# A minibinder against a PBP domain-containing protein

The target, a PBP domain-containing protein from Pseudomonadota: MLLTDSMPALAGETQVAVIVSSRAPRVAFDRAMLRAIYLKKIFIGQNGRRLIPVNLPPGNPLRDAFSHALIDMRDAQLQEYWNRQYFQGISPPYVLGSQKAVVRFVAGTPGAIGYVWPCHVDSSVHAVLMISLPTPVAGPDPEACPANPQP

The starting minibinder, 90 residues long: MKKLIIKFKGNTYEFMADEEGDPIIQHIGPTKNGAQKDFDIFFNALFKVAKEMGLTEDNMEEVVKETVKKYYPDEDDIKDLEIEEIEEDD

Here is the predicted structure of the unmutated complex.
Amino acid sequence: MLLTDSMPALAGETQVAVIVSSRAPRVAFDRAMLRAIYLKKIFIGQNGRRLIPVNLPPGNPLRDAFSHALIDMRDAQLQEYWNRQYFQGISPPYVLGSQKAVVRFVAGTPGAIGYVWPCHVDSSVHAVLMISLPTPVAGPDPEACPANPQP
Amino acid sequence: MKKLIIKFKGNTYEFMADEEGDPIIQHIGPTKNGAQKDFDIFFNALFKVAKEMGLTEDNMEEVVKETVKKYYPDEDDIKDLEIEEIEEDD
């Protein structure tokens, strides 16, 4: 067997940063609270401010990984969940087209919460929770961080 | 800030543009059985067309119409599209 037939490097843990505005109070979140926020079961924070979770588009690799790790519902279950919430006047999170747009929205919107790869965190936002993904995100991600490139 | 309410193929959305021309979209109505595929396609097509056309508050309706024209070539699909503009004061 040829020595140049090397295996891909073993993937380490991949982390996603859950972010809020740098001007927001640093409030500790755990995964259960974050799940409830993204399912719109909690929509007012401890300071009385409306919580505004934001999401990436369907099929985005980071969204798929985040949703699987946090929500753990199949697409049909999640659709049925949101259909039921509609009749109570509750809509799913806003959807933004890129991690750059998420950072901008979160930085400028009181109570907003988003998620990005750590390299997208700049001084306008703070990471309030890091979520470890059990396996590396599969497939191409145009906004993947250079520090952990995958072919 | 201008907001569009879009009804298309069994789905209802709110659509806005931020200051940099990035879309902000929210699904705000129930998905009928069989409409899930159109939800996913429309969502991603709208982001793509908004980038291609340079979305602003002034061209949001054109962006939506072009999205349907480009990704849903059946003439009956454009007739299914309903758009209502709402403007909210600062």

The site centres on a target loop, Ser91 to Ser98, where binder strand 3 pairs backbone to backbone with Val95. Binder helix 1 lies against a nonpolar patch formed by target Pro57, Pro58 and Val95. Acidic binder residues meet target Arg104 on one flank, and the end of strand 3 approaches target Asn83 and Tyr86 on the other.

All structures and binding outcomes described here come from computation, not measurement. Each candidate is compared with the baseline, the best design so far, which is initially the starting sequence.

## The proline patch and the Arg104 flank

The first candidate, Glu20Lys, Ile28Thr and Phe47Tyr, is predicted to weaken binding greatly. Binder Phe47 rests on target Pro57, Val95, Leu96 and Gly97, whereas tyrosine finds no stable contact, perhaps because its hydroxyl suits this patch poorly. Lys20 still touches target Arg104 but brings like charges together. Position 28 remains peripheral.

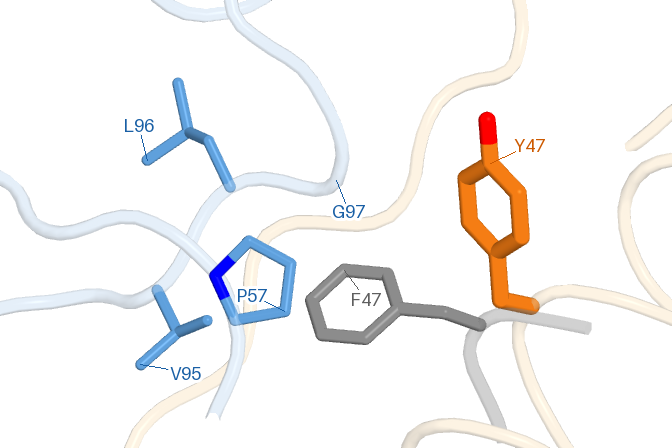
Phe47Tyr beside target Pro57, Val95, Leu96 and Gly97, with the old side chain gray, the new one orange and target residues blue. Only one of the repeated predictions is pictured each time, with dashes for its possible hydrogen bonds; only those that persist from model to model count as bonds in the text.

Asp22Met, Pro23Val and His27Trp together underperform badly in silico. Methionine keeps the contact with target Ala101 but cannot make the aspartate's salt bridge to Arg104, although binder Glu20 forms one instead. Trp27 gains contact with target Pro92 and Val23 stays marginal, while binder Phe47 slips off Pro57 and Val95.

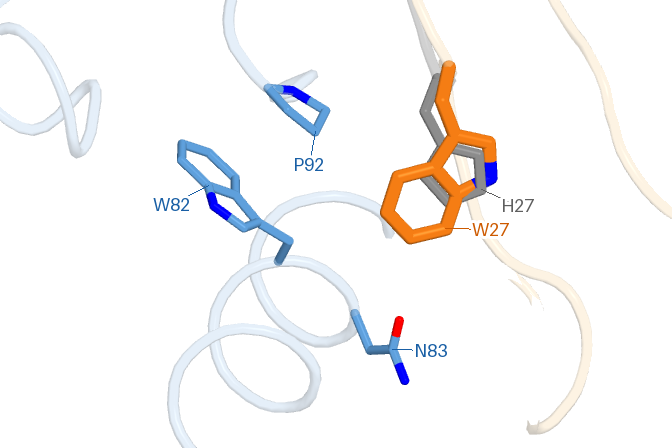
His27Trp near target Trp82, Asn83 and Pro92.

With Glu20Arg, Asn44Met and Phe47Trp, predicted binding is far weaker. The complex cannot be modelled reliably, so the new contacts are unknown. Charge repulsion at target Arg104, loss of binder Asn44's hydrogen bond to the Pro58 backbone and an oversized ring at 47 are all plausible causes.

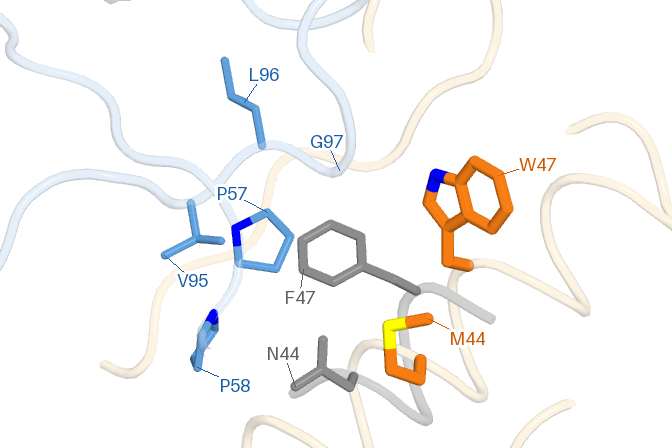
Phe47Trp and Asn44Met with target Pro57, Pro58 and Val95 to Gly97.

The candidate carrying Glu20Asp, Asp22Glu and Ile24Lys underperforms in silico. Both new acids form salt bridges with target Arg104. Lys24 touches target Tyr94, Leu96 and Phe105 just as isoleucine does, so the likely cost is a charge placed among nonpolar groups.

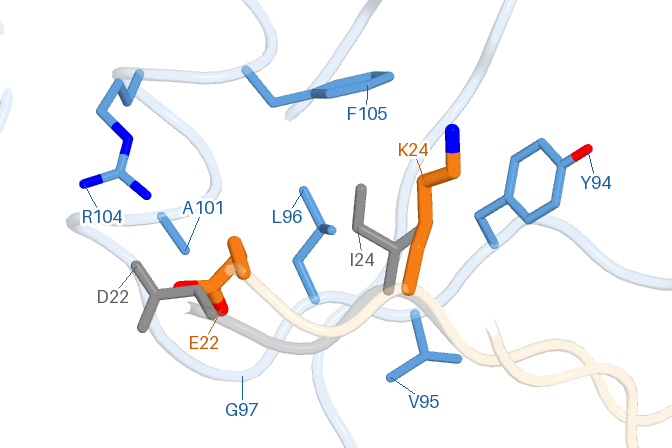
Ile24Lys and Asp22Glu beside target Tyr94, Leu96, Ala101, Arg104 and Phe105.

## Along strand 3 and helix 1

Combining Asp18Glu, Ile28Thr and Pro30His is predicted to weaken binding. Glu18 retains the salt bridge to target Arg104 and also reaches Ala101. His30 stays against target Tyr86 and hydrogen-bonds to Asn83, which loses its bond to the backbone of binder Thr31. Thr28 only grazes the target, and these contacts do not explain the decline.

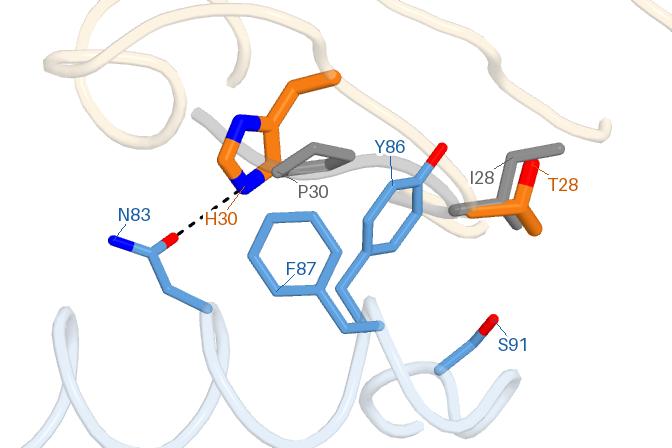
Pro30His and Ile28Thr near target Asn83, Tyr86, Phe87 and Ser91.

Phe43Ile with Asn44Leu falls far below the baseline in silico, and no dependable binding arrangement emerges. In the baseline, binder Phe43 covers target Pro58 and Val95, and Asn44 bonds to the Pro58 backbone. Isoleucine offers less surface and leucine has no polar group, so either mutation could loosen helix 1.

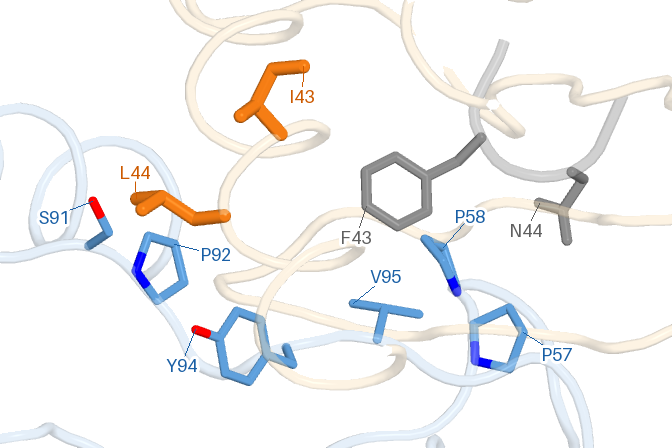
Phe43Ile and Asn44Leu, superimposed on the baseline pose, near target Pro57, Pro58 and Val95.

Weaker binding is also predicted for Thr31Ser with Phe47Lys. Ser31 trades the backbone bond to target Asn83 for a bond to the Gln79 backbone and contact with Trp82 and Asn83. Lys47 bonds to the backbone of target Gly97 but gives up the phenylalanine's nonpolar packing, probably a poor exchange.

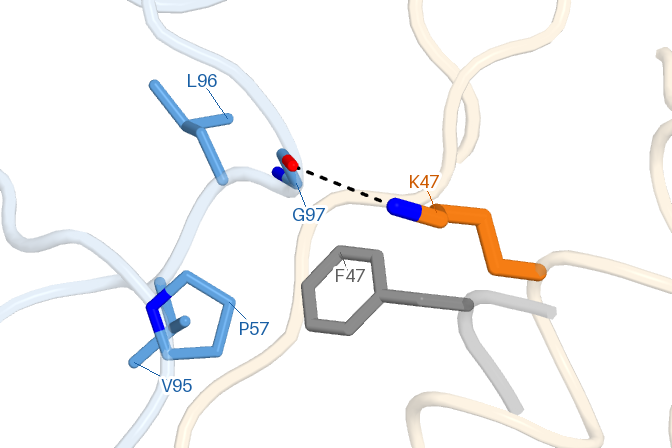
Phe47Lys beside target Pro57, Val95, Leu96 and Gly97.

Glu20Gln, Ile24Met and Ile25Phe underperform by a wide margin in silico. All three positions keep their contacts, including the backbone pairing of 25 with target Val95. However, binder Asp18 loses its salt bridge to Arg104, Phe47 leaves Val95 and Thr31 releases Asn83. Extra bulk at 25 may disturb the fit, and Gln20 removes a charge complementary to the arginine.

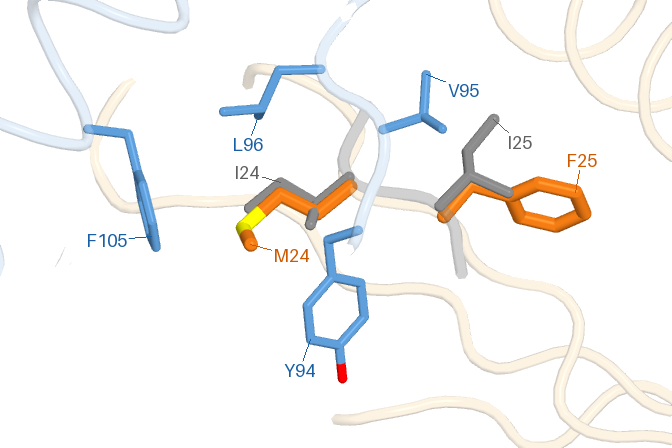
Ile24Met and Ile25Phe against target Tyr94, Val95, Leu96 and Phe105.

The mutations Gln26Leu, Asp40Gly and Asn44Ser are predicted to weaken binding. Binder Gln26 touches target Ser91 and Tyr94 and bonds to the Pro92 backbone, but leucine keeps only the Tyr94 contact. The shorter Ser44 loses the bond to target Pro58. Gly40 is as marginal at the interface as the aspartate, though glycine may destabilize the helix.

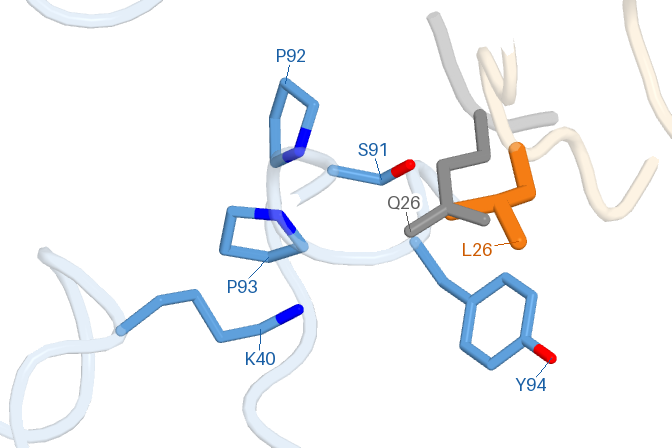
Gln26Leu near target Lys40 and Ser91 to Tyr94.

## Around Val95 and its neighbours

Met16Phe, Ile25Ala and Phe47Met are together predicted to strengthen binding. Phe16 keeps the contact with target Tyr94 and adds Phe105, while binder Glu14 gains a hydrogen bond to Tyr94. Ala25 preserves the backbone pairing with target Val95, which needs no large side chain. Met47 touches only target Pro57, so the ring's broader coverage is dispensable in this setting. Smaller residues at 25 and 47 may let the surfaces settle together, but no single mutation can be credited. This candidate becomes the baseline.

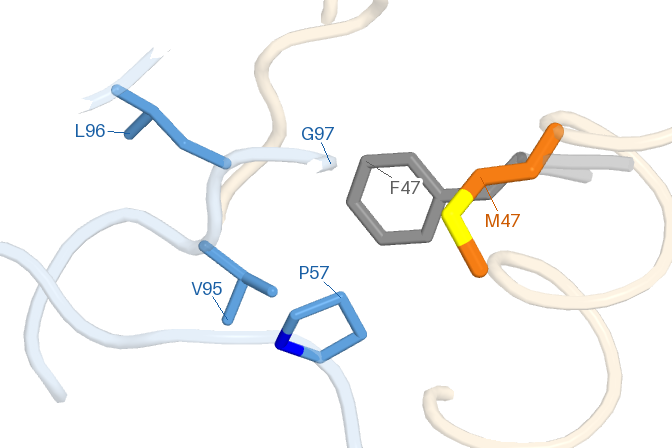
Phe47Met beside target Pro57, Val95, Leu96 and Gly97.

On this background, Ala25Ile with Thr31Ser underperforms severely in silico. The pairing with target Val95 survives, and Ser31 again bonds to the Gln79 backbone, but binder Pro30 leaves target Tyr86. The result is consistent with a preference for a small residue at 25, although Thr31Ser has now appeared in both this and an earlier weaker candidate and may share the blame.

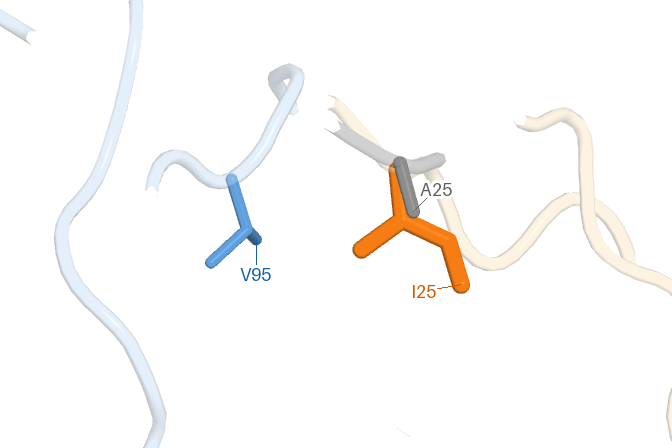
Ala25Ile next to target Val95.

Asp22Glu paired with Pro30Lys outperforms the baseline in silico. The longer Glu22 keeps its contact with target Ala101 and its salt bridge to Arg104, and adds a hydrogen bond to Ser98. Lys30 stays against target Tyr86 and bonds to Asn83, which proline cannot do. Glu22 appeared earlier in a weaker candidate, without the Ser98 bond, and His30 made the same contacts as lysine in another, so context or accompanying mutations probably matter. Both mutations are carried forward.

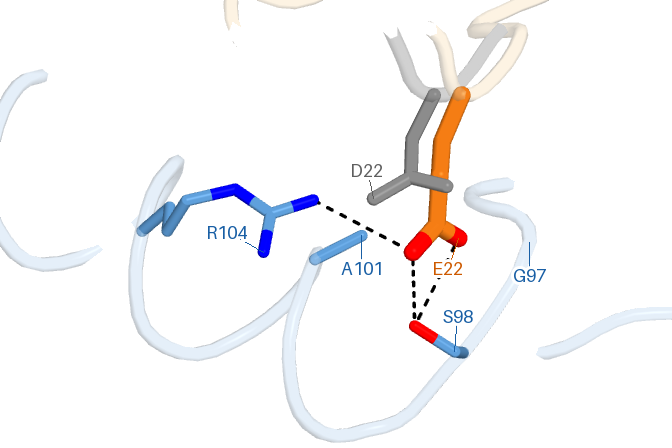
Asp22Glu near target Gly97, Ser98, Ala101 and Arg104.

## The outer binder and the rim of the site

Phe8Leu, Gly54Asn and Asp74Asn leave predicted binding essentially unchanged. These positions, in binder strand 1 and in loops, make no lasting target contact before or after mutation. The baseline is retained.

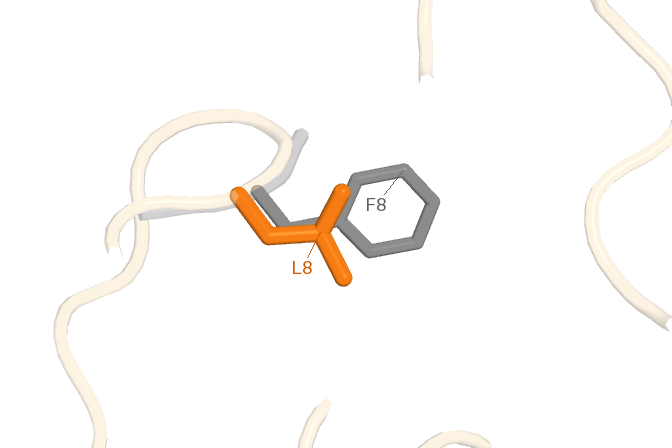
Phe8Leu, with no target residue near enough to be shown.

For Asn44Leu, Tyr71Leu and Glu82Lys, the prediction is much weaker binding. Binder Asn44 only brushes target Pro57 and Pro58 in this baseline, while leucine settles against Pro58, so a lost hydrogen bond is not the explanation. Binder positions 71 and 82 make no stable target contact and might act through the fold. The contacts leave the cause open.

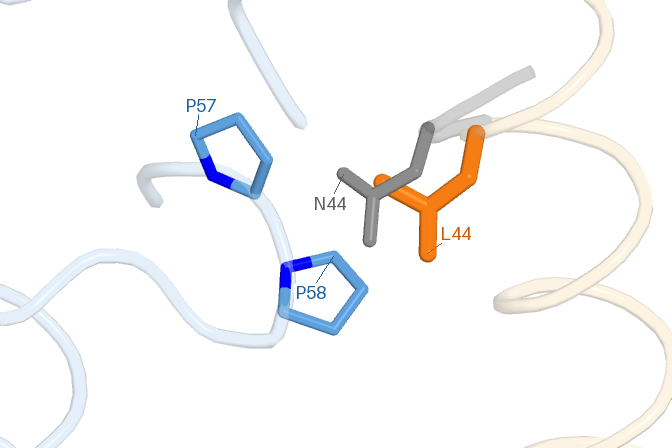
Asn44Leu beside target Pro57 and Pro58.

Asp18Asn with Gln36Leu is predicted to weaken binding sharply. Leu36 extends the glutamine's contact with target Trp82 to Gln79 and Tyr86, but neutral Asn18 loses the salt bridge and hardly reaches target Arg104. The missing charge is the likelier cause, though the mutations are not tested separately.

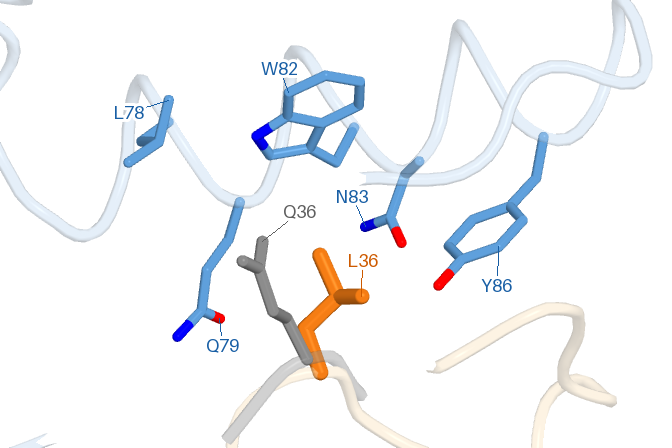
Gln36Leu among target Leu78, Gln79, Trp82, Asn83 and Tyr86.

## The complete interface

The best design carries Met16Phe, Asp22Glu, Ile25Ala, Pro30Lys and Phe47Met. It far outperforms the starting design in silico, and its interface is modelled with confidence.

Its sequence: MKKLIIKFKGNTYEFFADEEGEPIAQHIGKTKNGAQKDFDIFFNALMKVAKEMGLTEDNMEEVVKETVKKYYPDEDDIKDLEIEEIEEDD

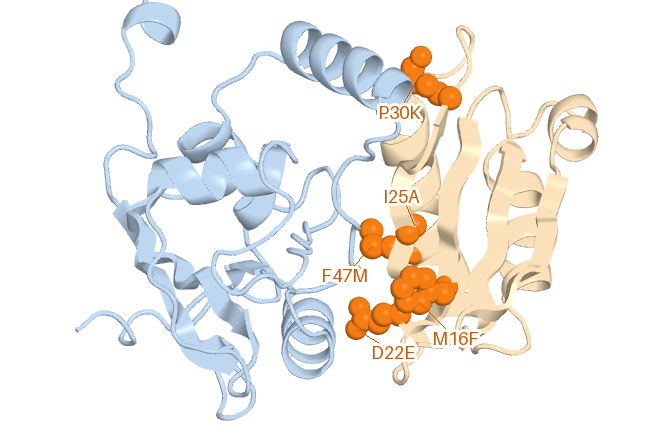
The whole final complex, with the target pale blue, the binder pale orange and side chains that differ from the start as orange spheres.

The predictions favor a binder strand paired with target Val95, with a small residue at 25, a nonpolar Ile24 against Tyr94, Leu96 and Phe105, and Gln26 bonded to the Pro92 backbone. Binder Phe16 and Glu14 complete the surroundings of Tyr94. Helix 1 covers the target's proline and valine patch with Phe39, Phe43 and a flexible, nonpolar Met47.

At the flanks, the predictions favor acids at binder positions 18, 20 and 22 around target Arg104, with Glu22 also reaching Ser98. They also favor Lys30, which can lie along target Tyr86 while bonding to Asn83.

The changes to avoid are neutral or positive residues facing Arg104, lysine at the nonpolar positions 24 and 47, larger rings at 47, bulk at 25 and replacement of Asn44. Each occurs only alongside other mutations, so these cautions are inferences from the predicted trends.